# Substitutions in a minibinder against an IS200-like transposase domain

A phenylalanine on a β-strand lies amid the site examined here on a bacterial transposase IS200-like domain-containing protein. Around it are further strand residues, including a pair of histidines, along with loops and helices bearing both aliphatic and charged side chains.

Target sequence: MGITYAICYAVSMRVRQLNHSVYQTEYHLVWGTLYRRKFLKYYVRQELVKKLYQIQKKYPGWYFTKINTGDDHVHLLMEIPPKYSIANVVSAIKSQTSVYLREKFKFISEIYDGKGVWGTGYFVSTVGLNEENIKKYIERQNAFDRGFDLTGELE

Starting binder sequence: GEERLSRAAQRRLFLAMALFFGQQLSRRKRRRLRRRVRRAARRAPPGMTKEEVQNAFYSLFFDVRDER

A model of the two together, with the target as the first chain:
């Protein structure tokens, strides 16, 4: 087992120090483009990814474990140290990427004429977005009162 | 590549995501989301990956969230 394996393993198992917590929480962050415009073409996605990694280097402890996009949305899997509020992290990423993409691509700045490129708000979850984890979450949160109706829909 | 889902597993993931994300929506929008997601699941090609299902879902979710 080489240094590369140990580094990759340690990165995937990021931990917080003992005095406050043992592990940093991974967050699923999802948001859409303003007005649902489908500007995230392959070449735009490449520049967005480059900028996200530039942002990662600027903030101690921010780590993108996965970056995924569709034509009109972004889905990040991200570790964030507890000293940062999730809202501030999303705001910083949205602001910096919006400025970057507008500067890099004239057609994007023309679409949004003086506005940012991202829609209002975001979705955040610490629960993995697969069938098994979603069922477990719903059973835990709502099984007592409403989860049976919702779980029946999944059947 | 990623593991391909059976058609049944695709449908289940679509509906699970609709339920999970729909918690952020009004009751009316939750019903609208579920209807659109069911249609998308029926029309989806077989053998999608988890990520492909998720991406298709996000587009539907944000459309519904941003409608009146």
């Amino acid at each position: 087992m080489g240094i590369t394996y140990a580094i990759c393993y340690a990165v995937s198992m990021r931990v917080r120090q003992l005095n406050h917590s043992v592990y940093q929480t991974e967050y699923h962050l999802v948001w859409g483009t303003l007005y649902r415009r489908k500007f995230l073409k392959y070449y735009v996605r490449q520049e967005l990814v480059k900028k996200l990694y530039q942002i990662q280097k600027k903030y101690p402890g921010w780590y993108f474990t996965k970056i995924n996009t569709g034509d009109d949305h972004v889905h990040l899997l991200m570790e964030i140290p507890p000293k940062y509020s999730i809202a501030n992290v999303v705001s910083a990423i949205k602001s910096q990427t919006s400025v970057y993409l507008r500067e890099k691509f004239k057609f994007i700045s023309e679409i949004y004429d003086g506005k940012g490129v991202w829609g209002t708000g975001y979705f955040v979850s610490t629960v993995g977005l697969n069938e098994e984890n979603i069922k477990k979450y719903i059973e835990r949160q709502n099984a007592f009162d409403r989860g049976f109706d919702l779980t029946g829909e999944l059947e | 590549g990623e593991e391909r889902l059976s058609r049944a597993a695709q449908r289940r993931l679509f509906l699970a995501m609709a339920l999970f994300f729909g918690q952020q929506l009004s009751r009316r929008k939750r019903r609208r989301l579920r209807r659109r997601v069911r249609r998308a699941a029926r029309r989806a090609p077989p053998g999608m990956t988890k990520e492909e299902v998720q991406n298709a879902f996000y587009s539907l979710f944000f459309d519904v969230r941003d409608e009146r």

The 68-residue binder began with helix 1 against target Phe123, Ile134 and Ile138, helix 2 near target Glu153, and helix 3 across target Val30, His73 and Arg36. All structures and changes in binding were computed, not measured. Each mutant was made from the best design so far and compared with it.

## F20L

F20L, in helix 1, was predicted to improve binding and was carried forward. Binder Phe20 had contacted target Phe123, Ser125, Leu129, Ile134 and Tyr137. Leucine kept only Phe123, Ile134 and Tyr137, so the gain may have reflected an easier fit of the smaller hydrophobic side chain.

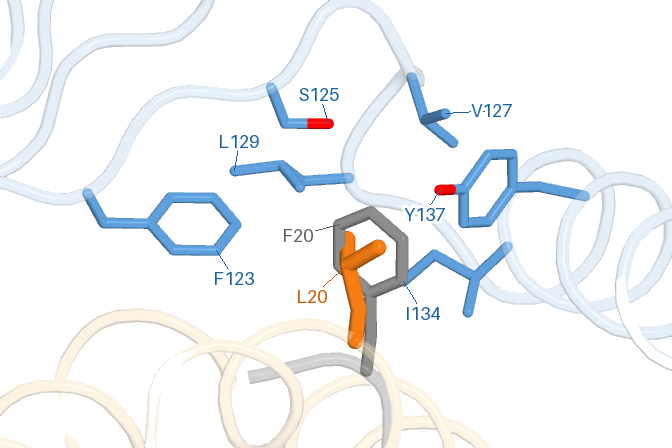
F20L near target Phe123, Ile134 and Tyr137, with the old side chain gray, the new one orange and target residues blue. Dashes in these pictures mark polar contacts in a single prediction; the text goes by what most predictions agree on, which may be fewer bonds.

## R12H

Predicted affinity fell sharply with R12H in helix 1. Binder Arg12 had lain against target Glu131 and formed a salt bridge with it, whereas the mutant could not be placed reliably. Histidine, shorter and mostly uncharged, was probably unable to sustain that pairing.

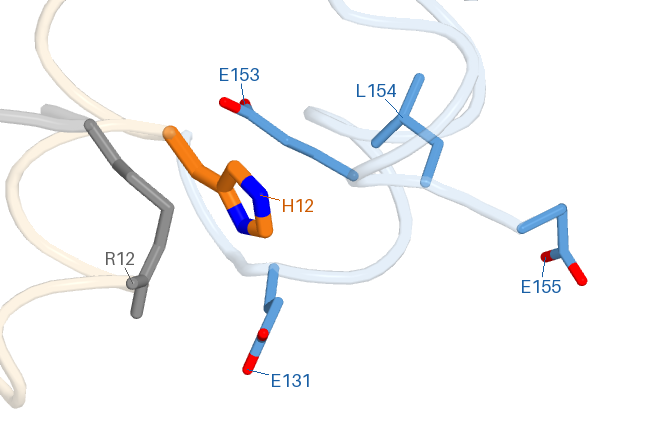
R12H with target Glu131, Glu153 and Leu154.

## A16W

A16W, also in helix 1, left computed binding about level and was not retained. Binder Ala16 had touched only target Ile134, while tryptophan also reached Glu131, Lys135, Ile138 and Leu154. Binder Arg38 also regained a salt bridge to target Glu153. The contacts did not explain why this broader interface brought no benefit.

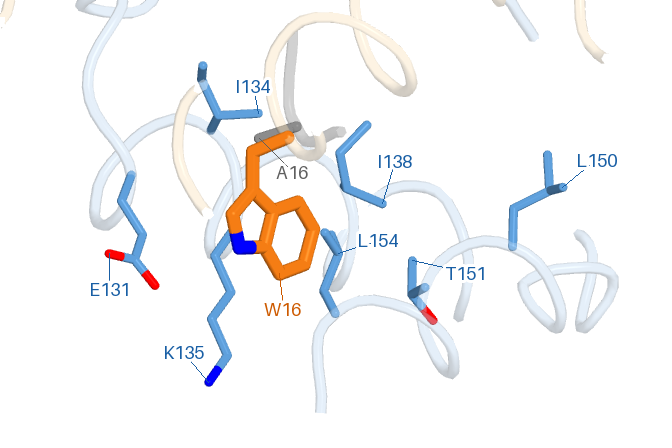
A16W with target Glu131, Ile134, Lys135, Ile138 and Leu154.

## F62V

F62V, in helix 3, was computed to be highly unfavorable. Binder Phe62 had covered target Val30, Trp31, Gly32 and Arg36, and the mutant had no dependable binding mode. In this sequence background, the ring may have been needed to seat the helix.

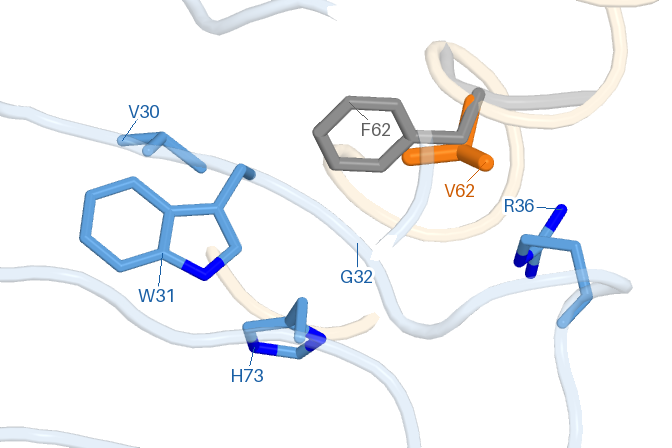
F62V, overlaid on the earlier design's pose, with target Val30, Trp31, Gly32 and Arg36.

## Y58S

Computed binding dropped steeply with Y58S in helix 3. Binder Tyr58 had rested on target Val30, His73 and His75 and hydrogen-bonded to His75. With serine, the binder's placement became uncertain. Serine retained a hydroxyl but presumably lacked the reach and bulk to cover these strand residues.

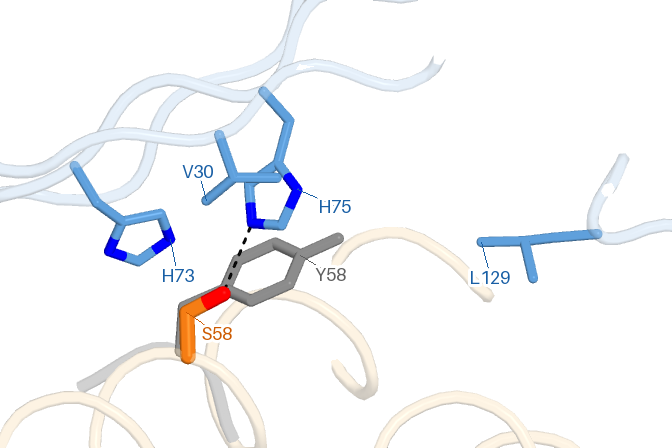
Y58S with target Val30, His73 and His75.

## K50R

K50R, in helix 3, made no appreciable predicted difference and was set aside. Binder Lys50 had only grazed target Leu129 and Asn130. Arginine settled against Asn130, and binder Phe62 added a contact with target His73. The exchange preserved charge at what appeared to be a peripheral position.

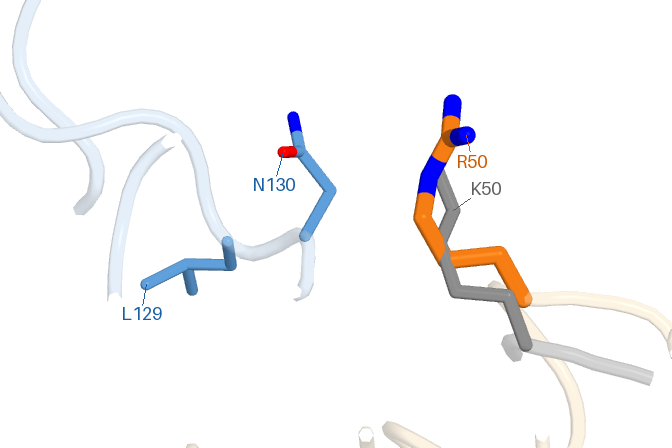
K50R with target Leu129 and Asn130.

## Y58M

The Y58M mutant was inferior by the computed score. Methionine kept the helix 3 contacts with target Val30, His73 and His75 but not the hydrogen bond, and the binder shifted. Helix 1 lost contacts with target Glu131, Asn130 and Phe123 while gaining others with Ile138 and Val127. A flexible chain seemed to position the binder less well than the rigid ring.

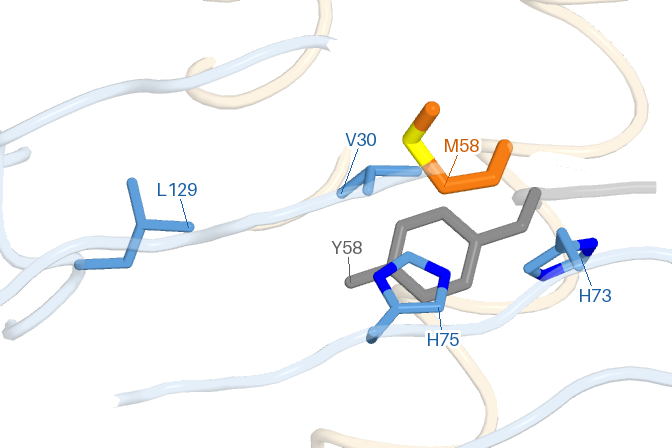
Y58M with target Val30, His73 and His75.

## A16W+D63Y

Predicted affinity rose with A16W+D63Y, and both substitutions were kept. Binder Trp16 again extended from target Ile134 to Glu131, Lys135, Ile138 and Leu154. In helix 3, binder Asp63 had formed a salt bridge with target Arg36; tyrosine instead lay against that arginine, and binder Asp66 took over the bridge. Because A16W alone had been neutral, the gain probably required Tyr63, either by itself or together with Trp16.

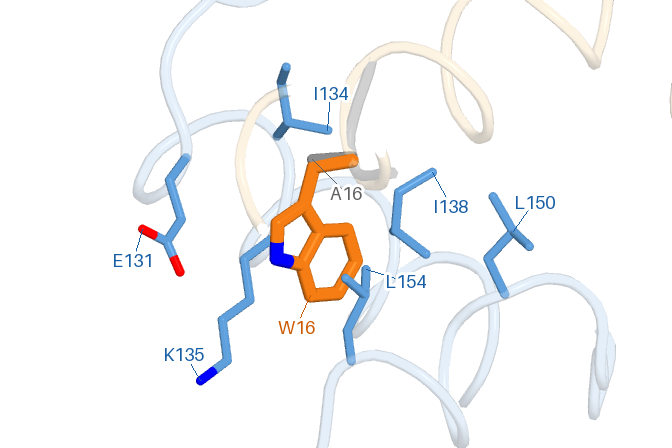
The A16W substitution of A16W+D63Y, with target Ile134, Lys135, Ile138 and Leu154.

## D66N

D66N, in helix 3, was predicted to impair binding severely. Binder Asp66 had been paired with target Arg36, and no trustworthy complex emerged with asparagine. The amide is similar in size but neutral, suggesting that the negative charge mattered once Asp63 was gone.

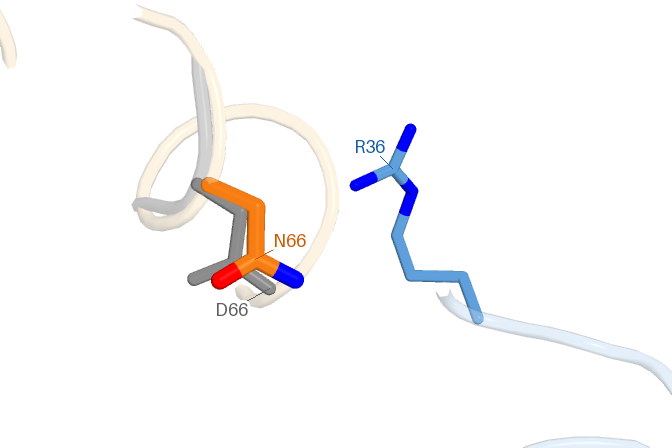
D66N, overlaid on the earlier design's pose, with target Arg36.

## Q23G

A large fall in predicted affinity followed Q23G in helix 1. Binder Gln23 had hydrogen-bonded to target Gln141, and the mutant's position was poorly defined. Glycine removes that side chain and also tends to destabilize helices, so either effect could have contributed.

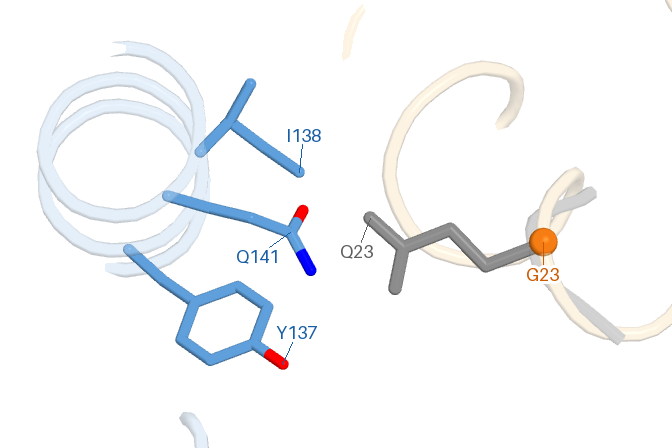
Q23G, overlaid on the earlier design's pose, with target Tyr137, Ile138 and Gln141.

## R12M+L19R

R12M+L19R, both in helix 1, was computed to be strongly unfavorable. Binder Arg12 had contacted target Leu154 and formed a salt bridge with Glu131, while binder Leu19 had lain on target Ile138 and Leu150. The mutant found no reliable placement. The pair removed a complementary charge and introduced a charge at a hydrophobic patch, but these effects could not be separated.

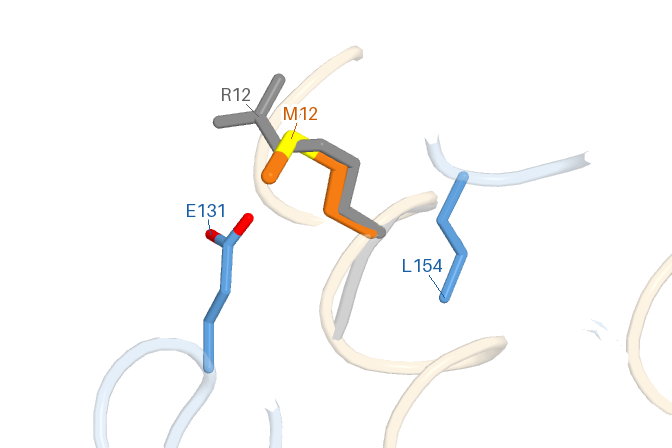
The R12M substitution of R12M+L19R, overlaid on the earlier design's pose, with target Glu131 and Leu154.

## F62V with Trp16 and Tyr63

Made in this background, F62V raised predicted affinity greatly and was adopted. Binder Phe62 had contacted target Val30, Trp31 and Gly32; valine kept the latter two and added His73. Binder Phe21 now reached target Val30, binder Met17 met target Leu129, and binder Leu20 met target Val127. Binder Asn55 and Tyr58 lost their hydrogen bonds to target His73 and His75, respectively.

The smaller side chain may have let helix 1 settle more closely. The reversal from the earlier F62V mutant suggested that Trp16, Tyr63 or both supplied support that had previously depended on the ring.

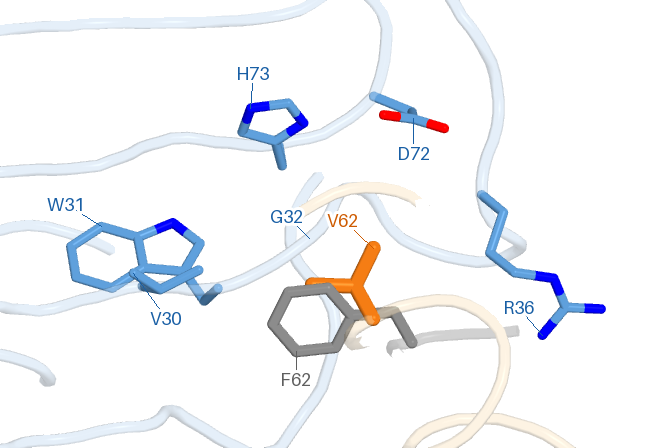
F62V with target Val30, Trp31, Gly32 and His73.

## R65M

R65M, in helix 3, was computed to be favorable and joined the best design so far. Binder Arg65 had contacted target Gly121 and Tyr122 and hydrogen-bonded to the Gly121 backbone. Methionine preserved the packing, while binder Asp66 formed a hydrogen bond to that backbone. An uncharged chain may have covered this loop at a lower cost in shedding water.

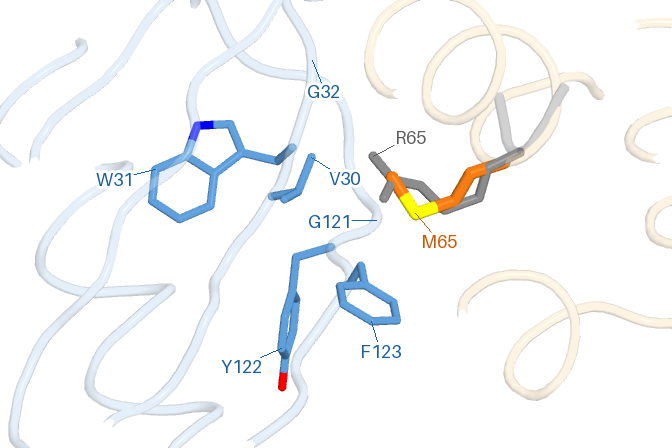
R65M with target Gly121, Tyr122 and Phe123.

## L19S

Computed binding went down markedly with L19S in helix 1. Binder Leu19 had nestled against target Leu150 and Leu154, whereas serine only brushed Leu154. The binder moved: its Arg12 left target Glu131 for Gln141 and Asp145, and its Leu13 lost target Asn130. Leucine's hydrophobic bulk probably helped hold the helix in register.

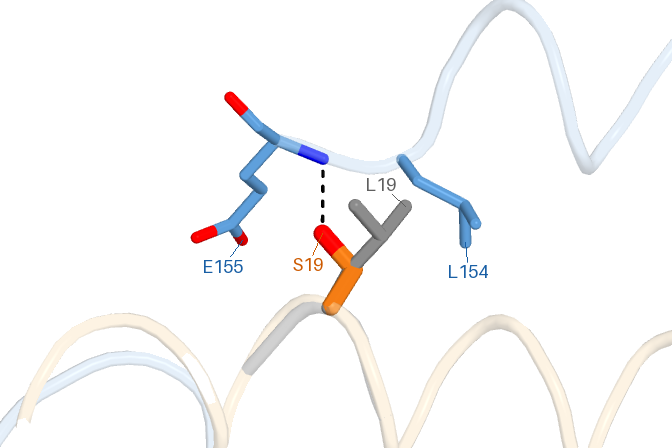
L19S, with the earlier binder overlaid on the new pose, beside target Leu154 and Glu155.

## L15F

Predicted affinity was essentially unchanged by L15F in helix 1, which was not kept. Binder Leu15 had touched target Leu154, but phenylalanine made no persistent contact, and the salt bridge from binder Arg38 to target Glu153 also disappeared. Both interactions appeared to contribute little.

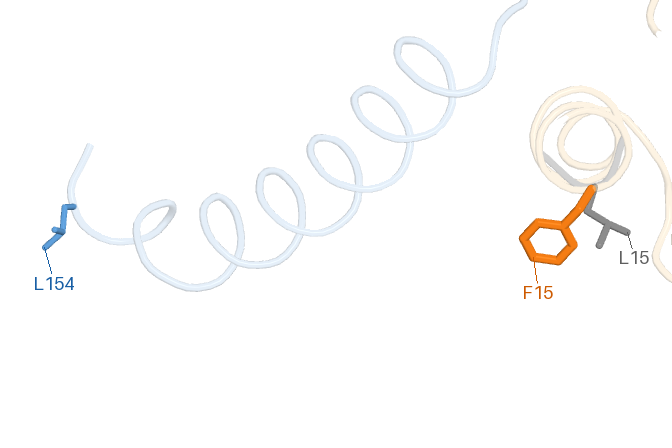
L15F with target Leu154.

## V62F

The helix 3 reversion V62F was far inferior by the computed score. Phenylalanine retained valine's contacts with target Trp31 and Gly32 but exchanged His73 for Val30. Binder Leu20, Phe21 and Phe61 lost their contacts with target Val127, Val30 and Phe123, respectively. Binder Asn55 regained target His73 and binder Arg11 paired with target Glu153, evidently without compensating. In this background, the ring seemed to obstruct neighboring hydrophobic packing.

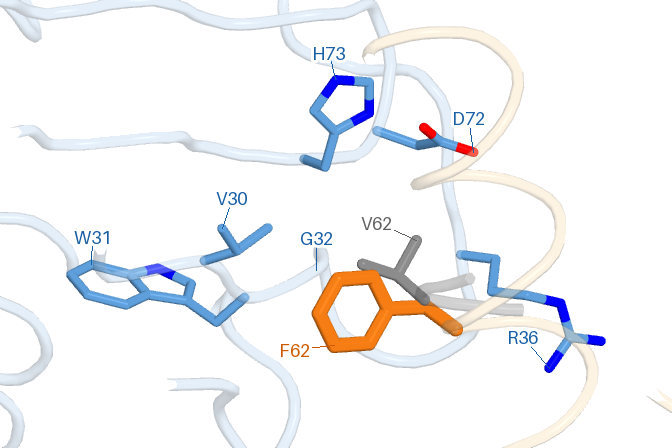
V62F with target Val30, Trp31, Gly32 and His73.

## M65E

M65E, in helix 3, was predicted to impair binding. Binder Met65 had lain against target Gly121 and Tyr122. Glutamate kept Gly121 but traded packing on Tyr122 for a hydrogen bond to its backbone, and binder Asp66 lost its bond to target Gly121. With both arginine and glutamate ranking below methionine, the position appeared to prefer an uncharged side chain.

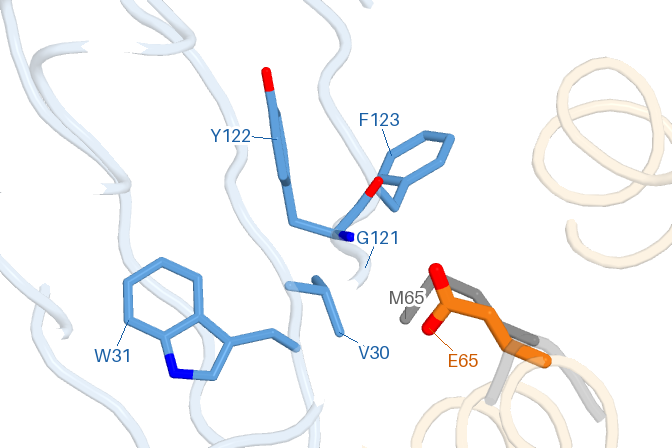
M65E with target Gly121 and Tyr122.

## R38Q

R38Q, in helix 2, was neutral for computed binding and was not adopted. Binder Arg38 had formed a salt bridge with target Glu153, while glutamine made no lasting target contact. As with L15F, the bridge seemed dispensable, perhaps because water competed for it.

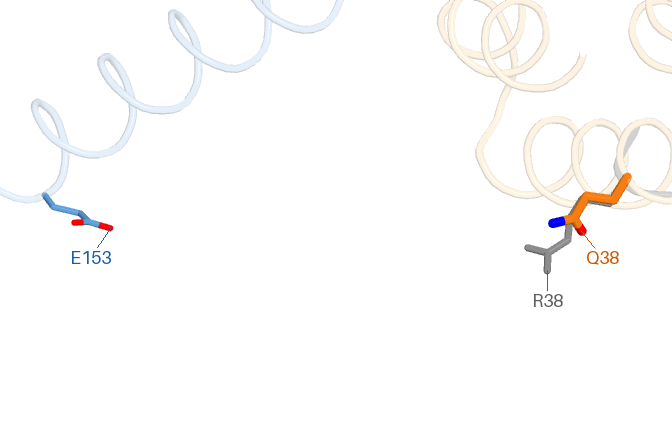
R38Q with target Glu153.

## The resulting design and the target's preferences

The best design overall carried A16W+F20L+F62V+D63Y+R65M. Its predicted binding was far better than that of the starting binder, and its interface was modelled with confidence.

Final binder sequence: GEERLSRAAQRRLFLWMALLFGQQLSRRKRRRLRRRVRRAARRAPPGMTKEEVQNAFYSLFVYVMDER

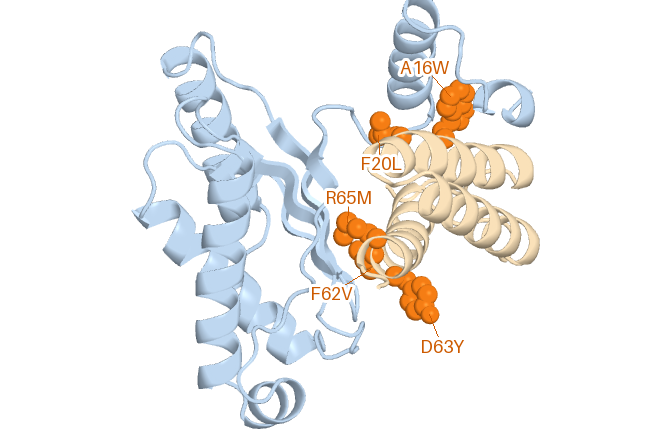
The final complex, with the target pale blue, the binder pale orange and the side chains that differ from the start as orange spheres.

On helix 1, the predictions favored leucine at binder position 19 against target Leu150 and Leu154, and leucine over phenylalanine at position 20 against target Phe123, Ile134 and Tyr137. Binder Trp16 covered a broad neighboring surface, though it gave no gain alone. The favored polar partners were binder Arg12 for target Glu131 and binder Gln23 for target Gln141.

On helix 3, the predictions favored an aromatic ring at binder position 58 over target Val30, His73 and His75, and uncharged methionine at position 65 beside target Gly121 and Tyr122. Compact valine was preferred at position 62, but only once Trp16 and Tyr63 were present. Binder Tyr63 lay against target Arg36. Aspartate was preferred to asparagine at position 66 when it paired with that arginine, although in the final design it contacted target Gly119 and Gly121 instead.

The computed results argued against removing the charge at binder position 12 or 66, placing serine at 19 or 58, using glycine at 23, adding a charge at 65, or restoring phenylalanine at 62 in the final background. Positions 15, 38 and 50 tolerated the substitutions tried. Overall, well-fitted hydrophobic side chains and a few specific polar partners were favored, while additional contacts alone did not ensure higher predicted affinity.